Design review of a nanobody against a ketosteroid isomerase-like protein

The target is a ketosteroid isomerase-like protein from Solirubrobacter.

Target sequence: MDLHPAMAGHLHAVTQDAHALRDVWATDGVLEFPYATADMTARIEGVDALVAYFDGARRWGDWTFTLVDEVQDEARRLIVAEIHAEAVWVETGRPYVQDYVIWMRLDEAGRIRSWREYWDKARV

Starting nanobody, numbered sequentially along the chain: QVQLQESGGGLVQAGGSLRLSCKASGITFSYYIMTWYRQAPGKERELVALIPSSGTIYTVDSVKGRFTISRDNVQNTVYLEMNNLKPEDTAVYYCNAERGFGAPGYWGQGTQVTVSS

All structures and binding outcomes here are computational predictions, and none has been measured.

The first trial changes the binder's proline 52 to leucine in CDR2, where the proline rests against target Ala52, Asp55 and Gly56. The predicted consequence for complex formation is a large loss, so the starting design remains the reference, the best design so far. The variant cannot be placed reliably on the target. Leucine may need more room than the compact proline ring occupies.

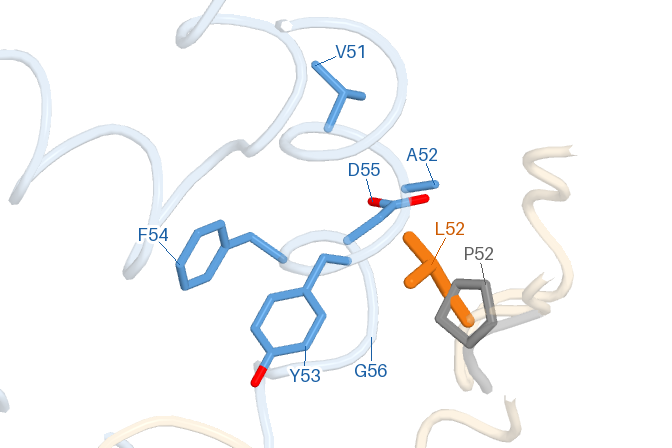
Proline 52 to leucine, laid onto the reference pose beside target Val51 through Gly56, with the old side chain gray, the new one orange and target residues blue. Throughout, dashed lines are the polar contacts of just the one model drawn; the text goes by what most predictions agree on, which may be fewer bonds.

The second trial changes serine 54 to alanine in CDR2. The serine touches target Asp55 and hydrogen bonds to it. This variant is one to drop, as it is predicted to bind worse. No dependable bound structure emerges, but the likely cost is the hydroxyl, a good partner for aspartate that alanine lacks.

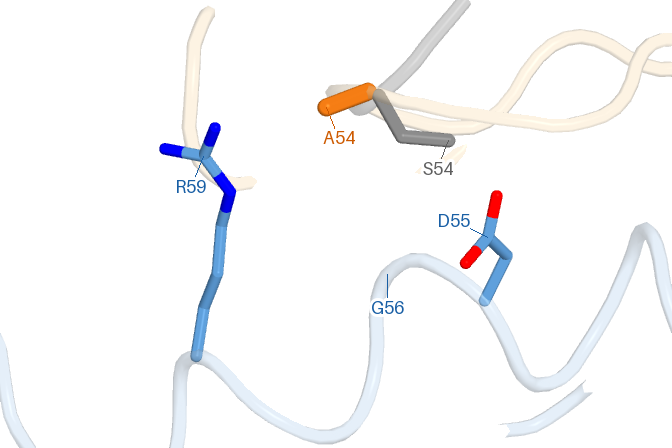
Serine 54 to alanine, with target Asp55, Gly56 and Arg59.

The third trial changes serine 53 to isoleucine, at a CDR2 position that only grazes target Gly56. The short version is that binding is predicted to be worse, and the serine stays. The variant's placement is uncertain, so contacts cannot explain the result. A branched, hydrophobic side chain may fit this part of the loop poorly.

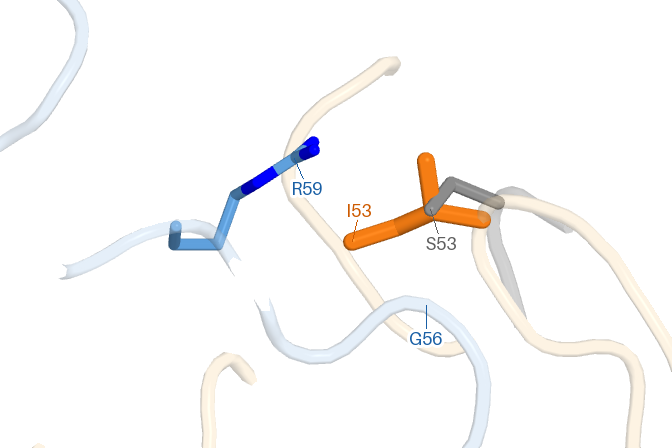
Serine 53 to isoleucine, with target Gly56 and Arg59.

The fourth trial changes glycine 102 to arginine in CDR3, where the glycine scarcely reaches target Trp119. Under this change, predicted affinity moves upward, and the variant becomes the reference. Arg102 forms a salt bridge with target Glu117, hydrogen bonds to target Tyr100 and lies against Trp119. Its length probably lets it cover an aromatic surface while bringing a positive charge to an acid that glycine cannot reach.

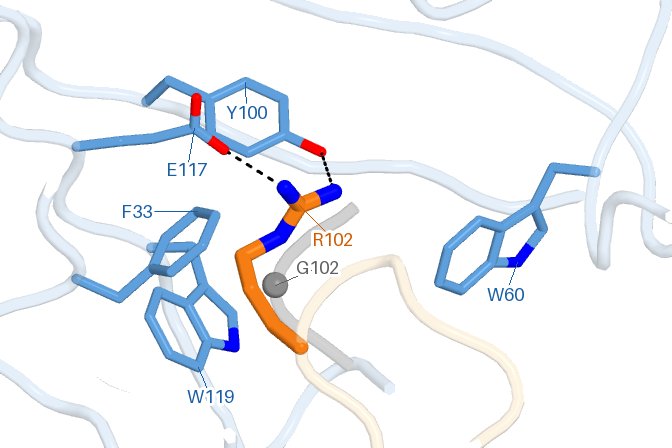
Glycine 102 to arginine, with target Phe33, Trp60, Tyr100, Glu117 and Trp119.

The fifth trial changes proline 52 to glycine and isoleucine 57 to threonine, both in CDR2. The proline sits against target Ala52 and Asp55, while the isoleucine just brushes that alanine. If both changes are applied, binding is expected to go up, and both enter the reference. The new residues touch those same partners only lightly, and binder Arg99 gains a hydrogen bond to the backbone of target Arg58. A smaller, more flexible loop may let the binder settle differently, but neither change can be credited alone.

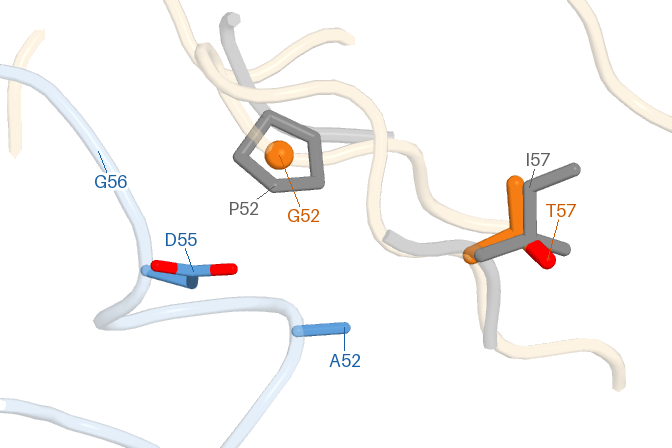
Proline 52 to glycine and isoleucine 57 to threonine, with target Ala52, Asp55 and Gly56.

The sixth trial changes glutamate 98 to leucine in CDR3. The glutamate hydrogen bonds to target Thr41 and Tyr53 and also leans on the tyrosine. The computed effect on complex formation is a large loss, and the reference stands. Leu98 hardly meets either residue, and binder Phe101 loses its backbone hydrogen bond to target Tyr53. These hydroxyl-bearing target residues appear to need an acceptor, which leucine's side chain cannot supply.

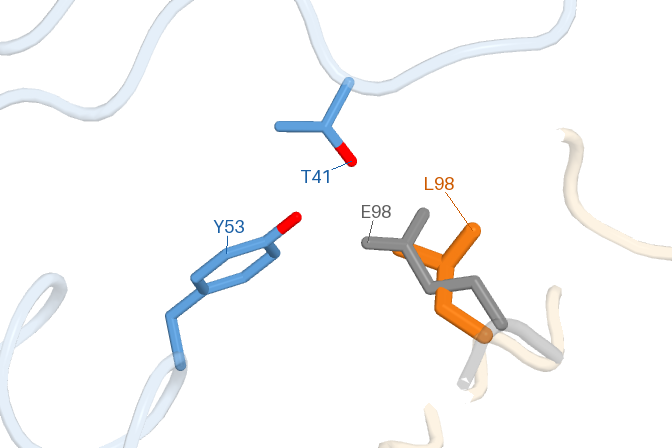
Glutamate 98 to leucine, with target Thr41 and Tyr53.

The seventh trial changes arginine 99 to histidine and arginine 102 to leucine in CDR3. Arg99 bonds to the backbone of target Arg58, lies along target Arg59 and pairs with target Glu91, while Arg102 engages target Tyr100, Glu117 and Trp119. The variant is dropped, as it is predicted to bind the target worse. His99 still touches Arg59 and Leu102 both aromatics, but the arginines' hydrogen bonds and salt bridges are gone. That loss probably outweighs binder Tyr31's added contact with Glu91 and binder Ser53's new hydrogen bond to the backbone of target Gly56, though each change's share is unknown.

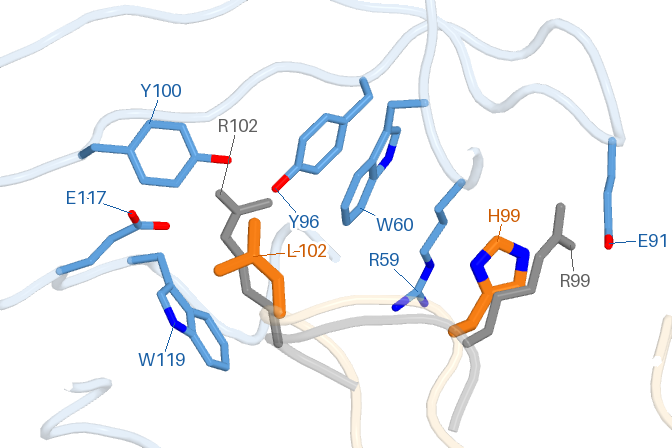
Arginine 99 to histidine and arginine 102 to leucine, with target residues including Arg59, Glu91, Tyr100, Glu117 and Trp119.

The eighth trial changes glycine 52 to phenylalanine, where the CDR2 glycine lightly touches target Ala52 and Asp55. In short, binding is expected to be far worse, and glycine is retained. No convincing bound arrangement is found. As with leucine, the plausible cause is too much bulk beside the target helix that carries Ala52.

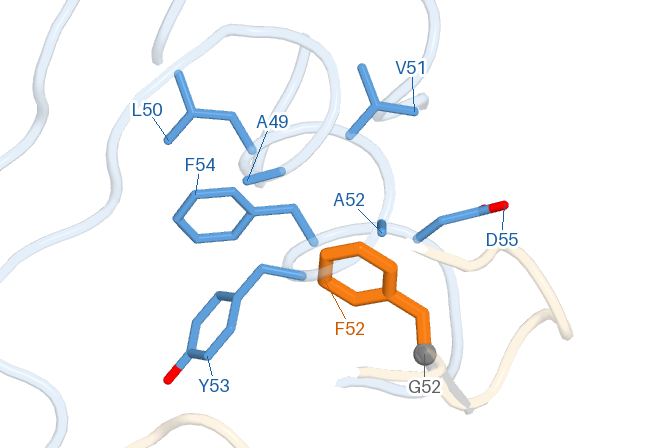
Glycine 52 to phenylalanine, laid onto the reference pose beside target Ala49 through Asp55.

The ninth trial changes the binder's leucine 50 to phenylalanine in CDR2. The leucine nestles against Ala52 and Tyr53 on the target helix. With this change, modelled affinity moves downward, so leucine stays. The ring keeps both partners and adds target Ala49. Elsewhere, binder Thr28 and Tyr31 pick up target Glu91, and binder Arg99 meets target Trp89 but loses its hydrogen bond to target Arg58. The larger ring may nudge the binder into a poorer fit despite the added contacts.

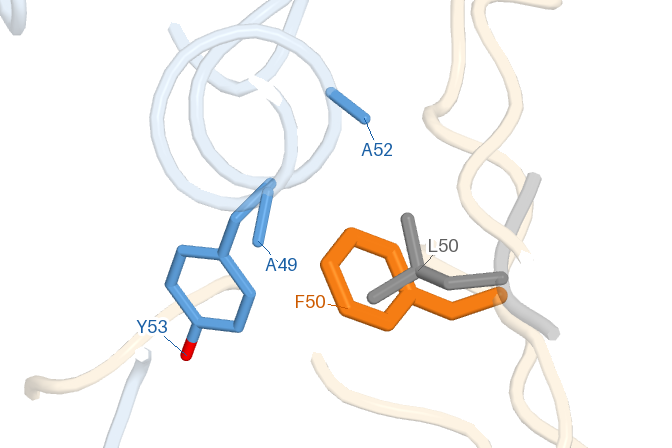
Leucine 50 to phenylalanine, with target Ala49, Ala52 and Tyr53.

The tenth trial changes glycine 105 to serine in CDR3, where the glycine makes a backbone-to-backbone hydrogen bond with Asp39 in a target loop. If serine is put here, binding is predicted to go up, and the change joins the reference. Ser105 keeps that bond and also hydrogen bonds to the Asp39 backbone through its side chain. The hydroxyl probably secures the loop enough to offset a lost contact between binder Pro104 and target Met40.

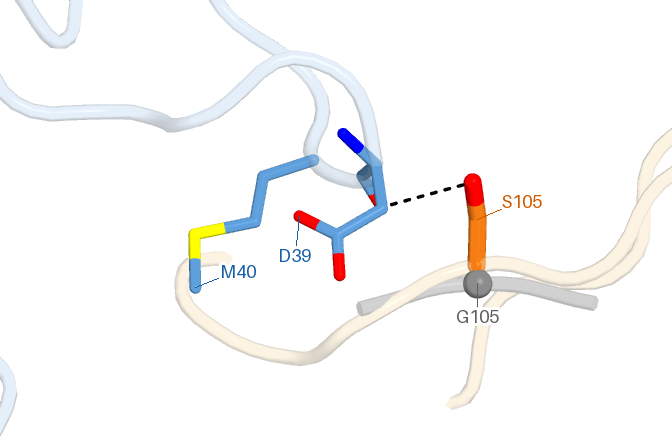
Glycine 105 to serine, with target Asp39 and Met40.

The eleventh trial changes tyrosine 31 to phenylalanine in CDR1. In the reference, the tyrosine rests on target Ala57. The predicted consequence for complex formation is essentially no difference, and tyrosine is kept. Phe31 makes the same contact, suggesting that the hydroxyl adds little. Binder Arg102 loses touch with target Trp60 at no evident cost.

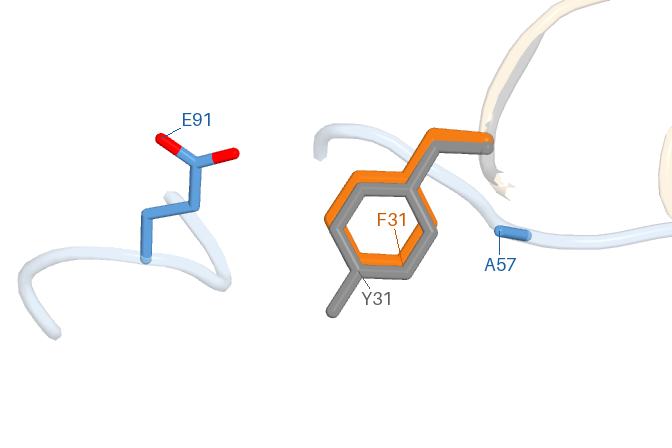
Tyrosine 31 to phenylalanine, with target Ala57 and Glu91.

The twelfth trial changes phenylalanine 101 to proline in CDR3. The phenylalanine sits among target Phe33, Tyr53 and Phe54, and its backbone hydrogen bonds to target Tyr53 and Arg59. This variant is a keeper, predicted to bind better, and becomes the reference. Pro101 retains the aromatic partners and the bond to Arg59, though not the bond to Tyr53. Binder Arg99 loses its salt bridge with target Glu91, and binder Arg102 its contact with target Trp60. The contacts do not explain the gain, but proline may stiffen the loop in its bound shape.

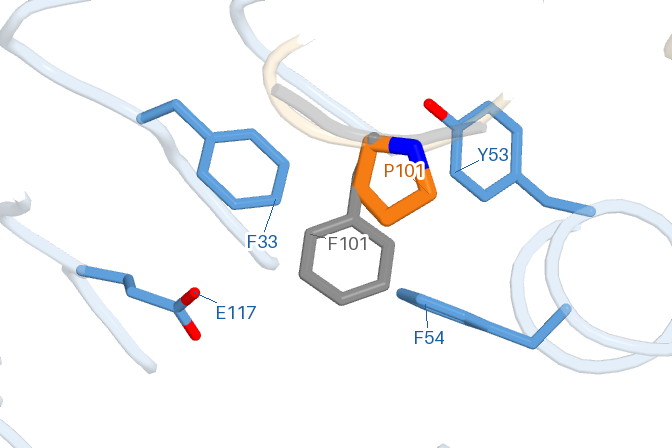
Phenylalanine 101 to proline, with target Phe33, Tyr53, Phe54 and Glu117.

The thirteenth trial changes arginine 102 to proline. This CDR3 arginine now lies against target Phe33, Tyr100 and Trp119 and pairs with target Glu117. The short version is that predicted binding is worse, and the reference holds. Pro102 reaches only target Trp119 and Val124. Binder Pro101 trades target Tyr53 and Phe54 for Thr41 and Trp119, and binder Tyr31 picks up target Glu91. The missing salt bridge and a shifted loop are both plausible causes.

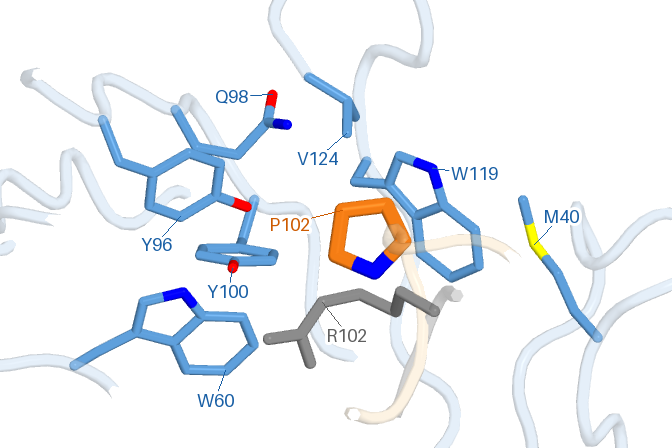
Arginine 102 to proline, with target residues including Met40, Trp60, Tyr100, Trp119 and Val124.

The fourteenth trial changes isoleucine 33 to glutamine in CDR1 and arginine 102 to glycine in CDR3. The isoleucine touches target Tyr53, and the arginine has the contacts just described. Under this pair, predicted affinity moves sharply downward, and neither is kept. Gln33 still meets Tyr53, but Gly102 only skims the target. Binder Ser54 loses a hydrogen bond to the backbone of target Asp55 as binder Ser53 gains one, and binder Arg99 pairs again with target Glu91. The fourth trial suggests that losing the arginine accounts for some of the fall, while the glutamine's share is unknown.

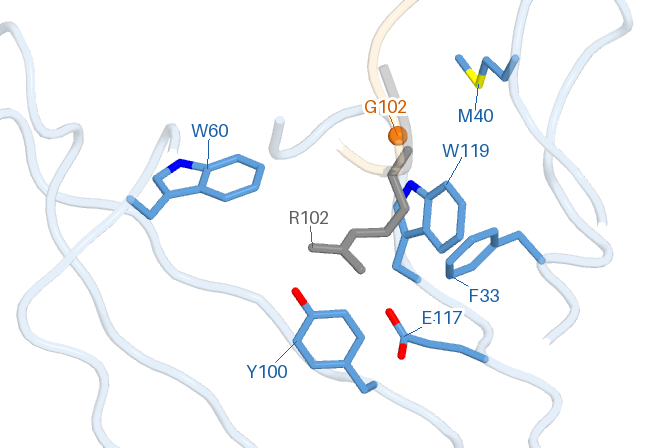
Arginine 102 to glycine, with target Phe33, Met40, Trp60, Tyr100, Glu117 and Trp119.

The fifteenth trial changes glycine 52 to lysine in CDR2, where the glycine still makes only glancing contact with target Ala52 and Asp55. If this change is applied, binding is expected to go down steeply, and glycine stays. The variant has no trustworthy placement. Lysine could in principle pair with Asp55, but its size probably matters more than its charge.

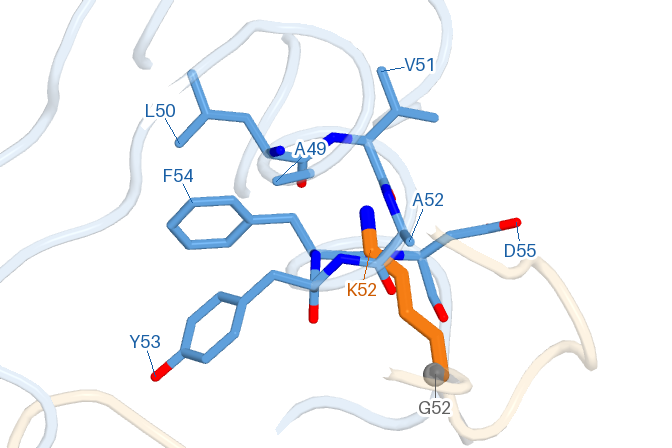
Glycine 52 to lysine, laid onto the reference pose beside target Ala49 through Asp55.

The best design is the reference set in the twelfth trial, carrying Gly52, Thr57, Pro101, Arg102 and Ser105. It is predicted to bind far better than the starting nanobody, and its interface is modelled with confidence.

Final sequence: QVQLQESGGGLVQAGGSLRLSCKASGITFSYYIMTWYRQAPGKERELVALIGSSGTTYTVDSVKGRFTISRDNVQNTVYLEMNNLKPEDTAVYYCNAERGPRAPSYWGQGTQVTVSS

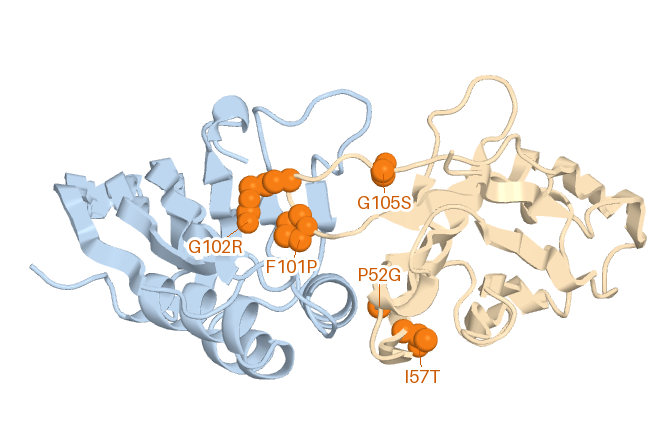
The whole final complex, with the target pale blue, the binder pale orange and the side chains that differ from the start as orange spheres.

The predictions favor a CDR3 that matches the target's polar groups while covering its aromatic residues. That means glutamate at binder position 98 for target Thr41 and Tyr53, proline at 101 against target Phe33, Tyr53 and Phe54, arginine at 102 for target Glu117 and the nearby rings, and a small hydroxyl at 105 for the backbone of target Asp39. Binder Arg99 bonds to the backbone of target Ala57 and Arg58, and binder Ile33 rests on target Tyr53, though neither is tested alone. At binder position 31, tyrosine and phenylalanine serve about equally.

In CDR2, the predictions favor leucine at 50 against the target helix, glycine at 52 (tested only together with threonine at 57), and serines at 53 and 54, which hydrogen bond to target Ala57 and Asp55 respectively. Binder Thr56 and Tyr58 also line this surface but are untested. The predictions weigh most heavily against bulk at binder position 52 and a hydrophobic replacement for Glu98. They also discourage larger side chains at 50 and 53, removing the hydroxyl at 54 and giving up Arg102.